Researcher: The target is an Ig-like C2-type domain of human neural cell adhesion molecule L1-like protein.

Target sequence: PKLLLPPTESGSESSITILKGEILLLECFAEGLPTPQVDWNKIGGDLPKGRETKENYGKTLKIENVSYQDKGNYRCTASNFLGTATHDFHVIVE

Starting nanobody, numbered sequentially along the chain: QVQLQESGGGLVQPGGSLRLSCAASGRTSDIYLASWFRQAPGKEREFVAVAKWSDGRAFYADSVQGRFTVSRDDAKNTVYLQMNSLKPEDTAVYYCAIQMLRPDAPYKRYWGQGTQVTVSA

In silico complex, binder last:
Amino acid sequence: PKLLLPPTESGSESSITILKGEILLLECFAEGLPTPQVDWNKIGGDLPKGRETKENYGKTLKIENVSYQDKGNYRCTASNFLGTATHDFHVIVE
Amino acid sequence: QVQLQESGGGLVQPGGSLRLSCAASGRTSDIYLASWFRQAPGKEREFVAVAKWSDGRAFYADSVQGRFTVSRDDAKNTVYLQMNSLKPEDTAVYYCAIQMLRPDAPYKRYWGQGTQVTVSA
């Protein structure tokens, strides 16, 4: 699979600064045949229960009412039987 | 560089409406998200709403859900905040913010100067 948004090579990373209380929107758009599945995980932890939602067929991770506990690295993984592509989001909460 | 100019603030009675505008100028080809924040006296700046530039889909803070609508006009590089059913607690300076999409760099955020909204009988 190939990532279209963010438009970077597999294994790349973005840094995002966000304010406490904001809605965090991370997007991961991929192309490929078969159409890739997109999954999200937080490196070294769990996605915030009760505040996270996946939208747009899994391509958008939404985290409401961001707190300082939400800082850290989030990874999207686009995969099909032919391979995987990933992108990491380094989230800083202020 | 991107420069943001808000307009449309003012004094309005409770229950009234205002429409804020935020015009972006400069290098605007990479806009990813457009957002509104507000800051009341003695409080920290708080999130109000965000829209994805690509498709206009929007998300709102609970306190304004159903009363405020964010939109954008790609041709004019302008984001709007329609505020209906205004309450005294909506009184604040409202700021727009634009986040740029960059392939291998931090998401760059630009801020406007703010526009005052006062809701008072």

Modeller: The structures and the effect of each sequence change are computed predictions, not measurements.

Researcher: The first mutant combines L101→V and Y107→R in the nanobody's CDR3. What happens?

Modeller: The starting nanobody has no reliable placement on the target, so neither old residue has contacts to describe. The pair is predicted to be deleterious. It shortens a hydrophobic side chain and trades an aromatic ring for a positive charge, but the mutant's placement is also uncertain. The starting design remains the parent sequence, the best so far and the basis for the next comparison.

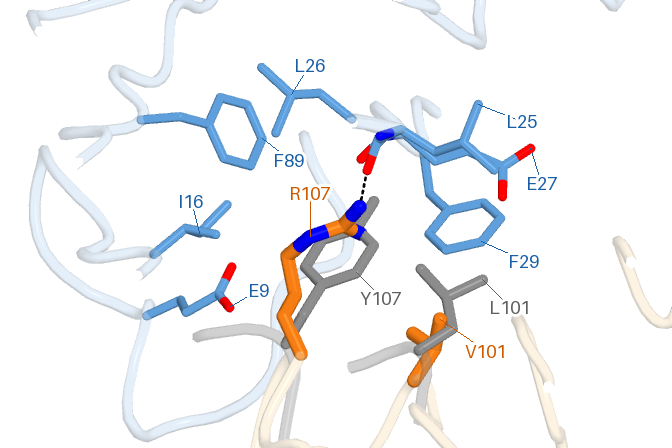
L101→V and Y107→R, with the old binder overlaid on the new pose, old side chains in gray, new ones in orange, and target residues including I16, L25 and F29 in blue. The close-ups each come from a single predicted structure, whose polar contacts are dashed; the text counts only contacts that most of the models share.

Researcher: What about K52→L with A58→T in CDR2?

Modeller: These replacements are expected to hurt. A charge is removed and a branched polar side chain added, but without a dependable pose I cannot tie either to the result.

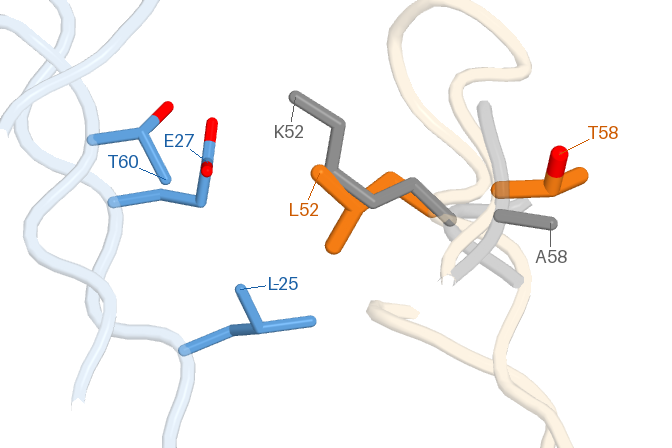
K52→L and A58→T near target residues L25, E27 and T60.

Researcher: And K52→N with R57→S, in the same loop?

Modeller: Exchanging both positive side chains for smaller, neutral ones is predicted to diminish binding. The docking stays unresolved, so no particular lost interaction can be blamed.

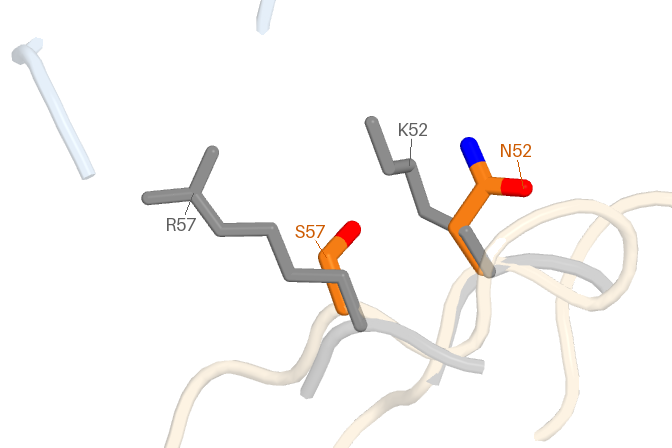
K52→N and R57→S in overlaid binders, with no target residue close enough to draw.

Researcher: Suppose Y32→N in CDR1 accompanies R109→N in CDR3.

Modeller: That combination is predicted to be deleterious. Asparagine offers neither tyrosine's broad ring nor arginine's charge, though there is no trustworthy interface to show whether either matters here.

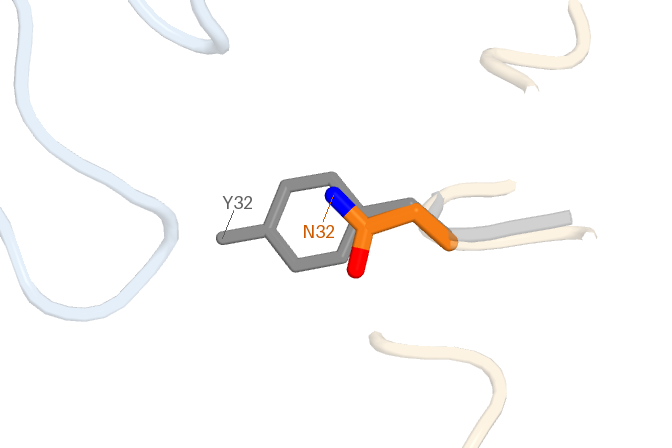
Y32→N in overlaid binders, with no target residue near enough to show.

Researcher: How does A105→L in CDR3 fare alone?

Modeller: In this parent sequence, it is expected to hurt. Leucine adds hydrophobic surface to the loop, yet the nanobody still finds no definite site.

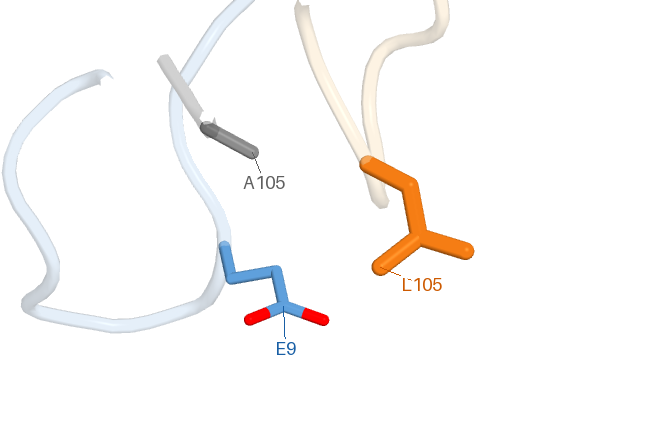
A105→L in overlaid binders, with target residue E9.

Researcher: What comes of R57→K in CDR2 plus R109→Q in CDR3?

Modeller: Binding is predicted to diminish. The first replacement keeps a positive charge and the second removes one, but the pose is too uncertain to supply an explanation.

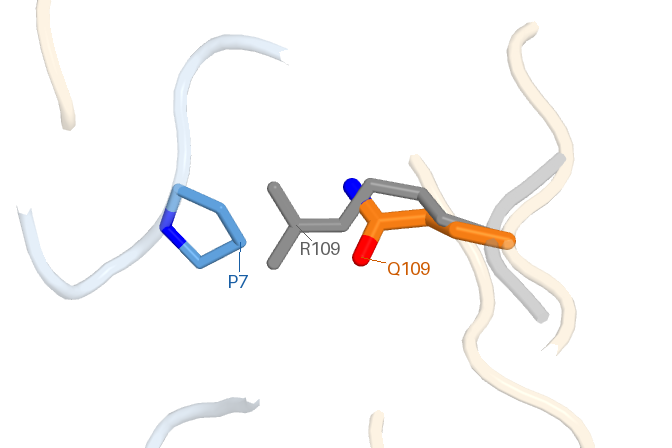
R109→Q in overlaid binders, with target residue P7.

Researcher: Take Q99→L, near the start of CDR3.

Modeller: This swap of a polar amide for a hydrocarbon side chain is predicted to be deleterious. No reliable contacts account for it.

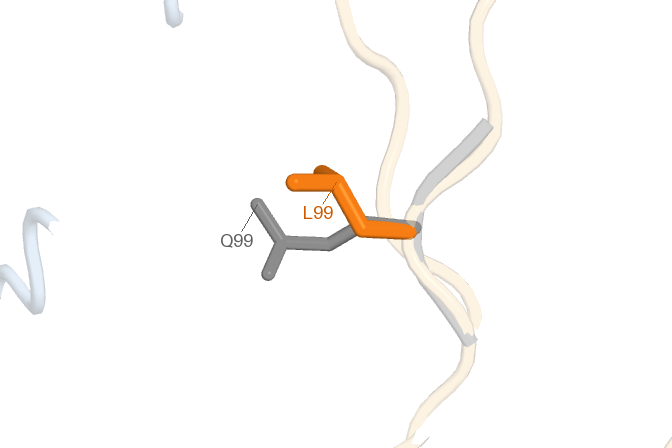
Q99→L in overlaid binders, with no target residue within drawing range.

Researcher: And Q99→M together with F59→V in CDR2?

Modeller: Together they are expected to hurt. The mutant loses an aromatic ring and gains a flexible nonpolar side chain, and its position on the target remains unclear.

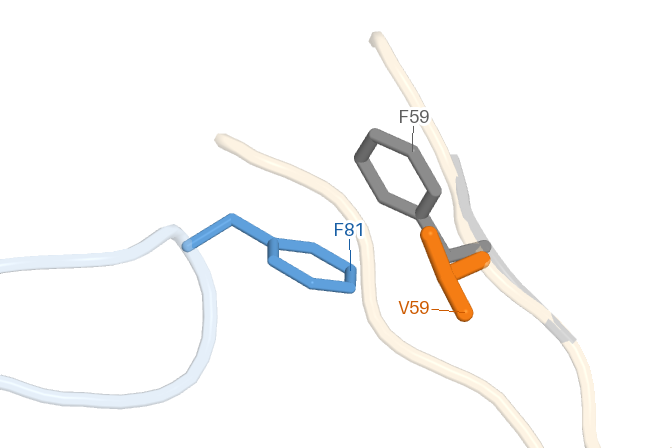
F59→V in overlaid binders, with target residue F81.

Researcher: What if F59→Y is paired with L101→P?

Modeller: The pair is predicted to diminish binding. Tyrosine adds a hydroxyl to CDR2 and proline restricts the CDR3 backbone, but no convincing complex emerges to interpret. The parent sequence is still the starting design.

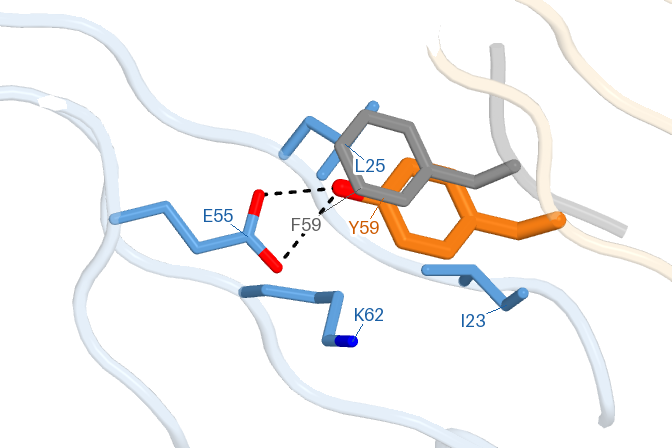
F59→Y with target residues I23, L25, E55 and K62.

Researcher: How about Q99→T with L101→F, both in CDR3?

Modeller: Neither old residue has an assignable partner on the target. These replacements are predicted to be beneficial, and both enter the parent sequence. The nanobody now takes a defined position, with its F101 against target L5 and F29, while T99 makes no consistent contact. An aromatic ring plausibly suits that hydrophobic patch. Threonine could also help by shaping the loop, however, so the credit belongs to the pair.

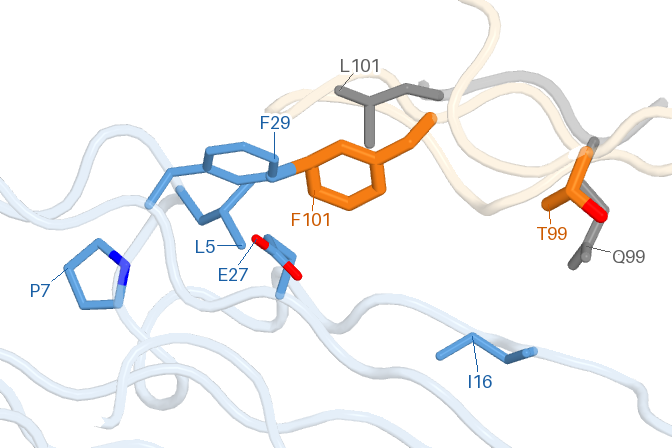
Q99→T and L101→F with target residues including L5, P7 and F29.

Researcher: On that background, what does R109→N do?

Modeller: The binder's R109 forms a salt bridge with target E22. Replacing it is expected to hurt, so arginine stays. The mutant can no longer be placed with confidence, probably because short, neutral asparagine cannot reproduce arginine's reach and its attraction to the glutamate.

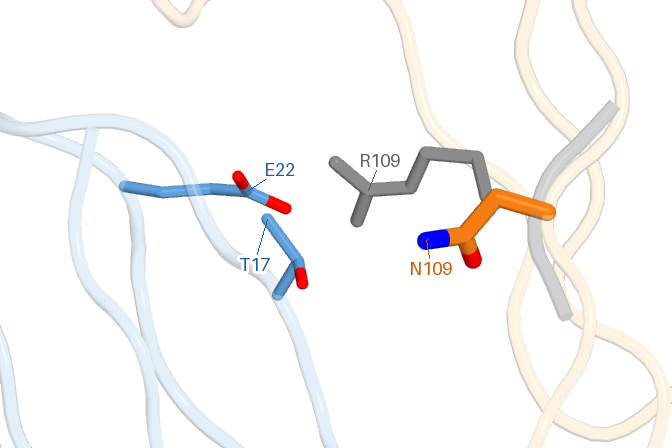
R109→N overlaid on the parent's pose, with target residues T17 and E22.

Researcher: Next is L33→Q in CDR1.

Modeller: The binder's L33 rests against L25 on a target strand. This replacement is predicted to boost binding greatly, and it is carried forward.

Q33 itself only grazes L25, but other contacts shift. Binder Y32 gains a hydrogen bond to the backbone of target E27, and binder K52 settles against target L25 and E27, while binder F59 loses contact with target I23. My inference is that the more flexible, polar glutamine lets CDR1 and CDR2 sit better along the strand. A leucine pair can look ideal locally without giving the best overall fit.

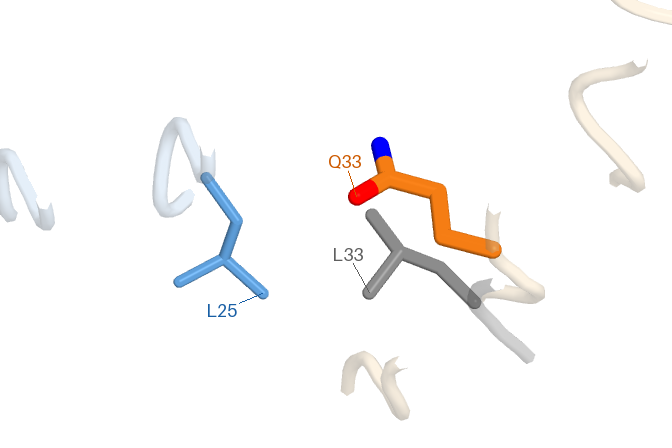
L33→Q beside target residue L25.

Researcher: What is the effect of V50→F in CDR2 with D104→E in CDR3?

Modeller: Binder V50 nestles against target I23 and L25, whereas D104 has no stable partner on the target. The combination is predicted to be strongly deleterious, and neither replacement is kept. The mutant loses its defined pose. Phenylalanine may be too bulky for a space that valine fits, although an effect of the longer acidic side chain on CDR3 cannot be excluded.

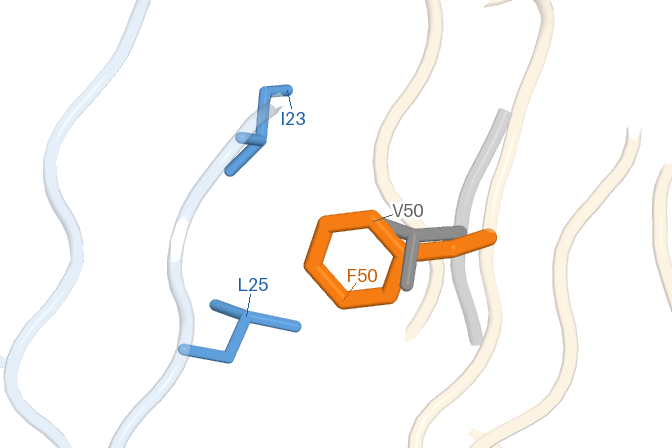
V50→F overlaid on the parent's pose, with target residues I23 and L25.

Researcher: Consider S54→P in CDR2 with Y107→M in CDR3.

Modeller: Binder S54 hydrogen-bonds to target E27 and touches F29, while binder Y107 lies against target S14 and I16. The two changes are expected to hurt, leaving the parent sequence as it is.

P54 has no hydroxyl for the hydrogen bond and merely brushes F29. M107 still contacts I16 and makes a main-chain hydrogen bond with target S15, but no longer covers S14. Elsewhere, binder Y32 loses its packing against target E27, and binder K52 loses its hydrogen bond to target T60. The missing hydroxyl, a stiffer CDR2 or the missing ring could each contribute.

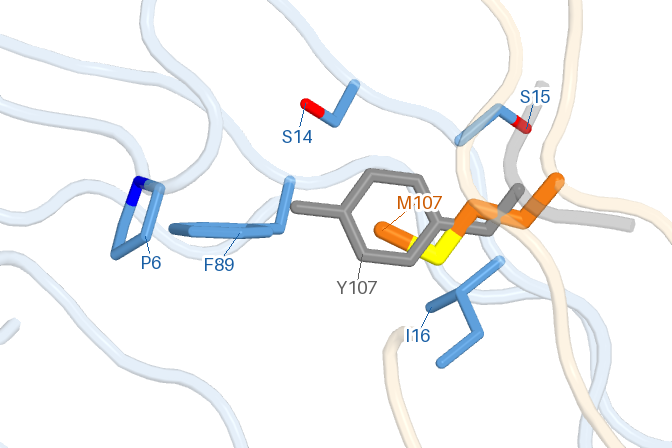
Y107→M with target residues including S14, S15, I16 and F89.

Researcher: What about the adjacent CDR3 replacements A105→L and P106→L?

Modeller: Binder A105 has no lasting contact, and P106 only skims target S15. This pair is expected to help, and both leucines join the parent sequence.

L105 lies against target T8, E13 and S14, and its backbone hydrogen-bonds to that of S15. Binder L106 and Y107 both press against S15, although binder K52 loses its packing with target L25. Larger side chains and release from proline's constraint may let CDR3 run closely along this strand. A105→L alone is predicted to be deleterious in the starting design, so its effect seems to depend on context, whether that is L106 or the replacements already adopted.

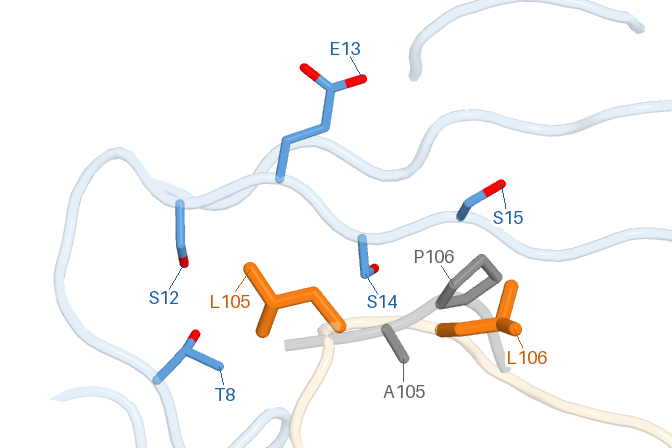
A105→L and P106→L with target residues T8, S12, E13, S14 and S15.

Researcher: And Y32→G in CDR1 with Y107→W in CDR3?

Modeller: Binder Y32 contacts target L5 and E27 and hydrogen-bonds to the backbone of L25 and E27. Binder Y107 sits against target S14, S15, I16 and F89, with a main-chain hydrogen bond to S15. Replacing both tyrosines is predicted to diminish binding sharply, so they are retained.

G32 scarcely reaches E27. W107 keeps the main-chain bond and touches target I16, L26 and F89, but gives up packing on the serines. Binder S54 also loses its hydrogen bond to target E27, and binder F101 and L105 lose contact with target P7 and S14, respectively. Glycine probably leaves a gap and tryptophan may displace CDR3, but their effects cannot be separated.

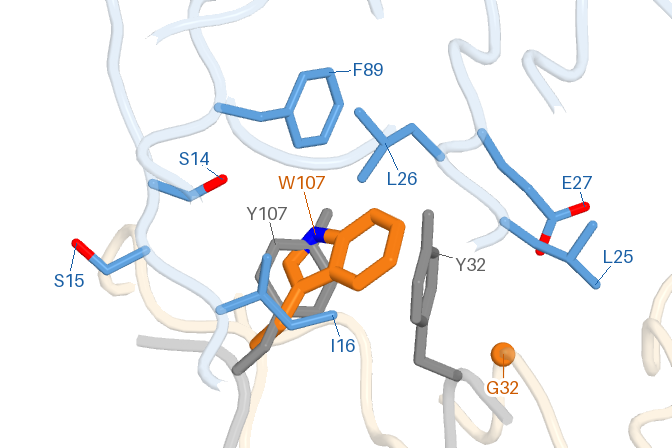
Y32→G and Y107→W with target residues including S15, I16, L25, E27 and F89.

Researcher: Which design is best overall?

Modeller: It carries L33→Q, Q99→T, L101→F, A105→L and P106→L. Together these are predicted to boost binding greatly over the start, with a confidently modelled interface.

Its sequence is: QVQLQESGGGLVQPGGSLRLSCAASGRTSDIYQASWFRQAPGKEREFVAVAKWSDGRAFYADSVQGRFTVSRDDAKNTVYLQMNSLKPEDTAVYYCAITMFRPDLLYKRYWGQGTQVTVSA

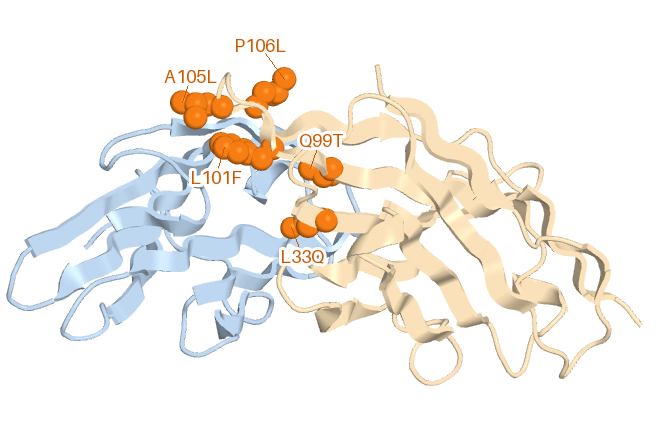
The whole final complex, with the target in pale blue, the binder in pale orange and side chains that differ from the start as orange spheres.

Researcher: What does this target want from a binder?

Modeller: The predictions favor hydrophobic packing across its strands, supported by hydrogen bonds to their backbone. In CDR3, that means leucines at 105 and 106 and tyrosine at 107 along target E13 to I16, with main-chain bonds to S15. Aromatic F101, adopted alongside T99, lies against the target's P6, P7 and T8 loop in the best design.

In CDR1, they favor tyrosine at 32 and glutamine over leucine at 33, both hydrogen-bonding to the backbone of target L25 in that design. In CDR2, compact V50 meets target I23 and L25, aromatic F59 covers target L25, E55 and K62, and polar K52 and S54 hydrogen-bond to target T60 and E27, respectively. The binder's positive R57 and R109 pair with target E55 and E22. Framework aromatics F37, F47 and W111 cover the patch formed by target L19, E22 and I23, though no mutant tests them.

The clearest thing to avoid is trading away the R109 salt bridge. The predictions also caution against extra bulk at binder position 50, proline at 54 and replacing the tyrosines at 32 and 107, although each of those warnings comes from paired replacements.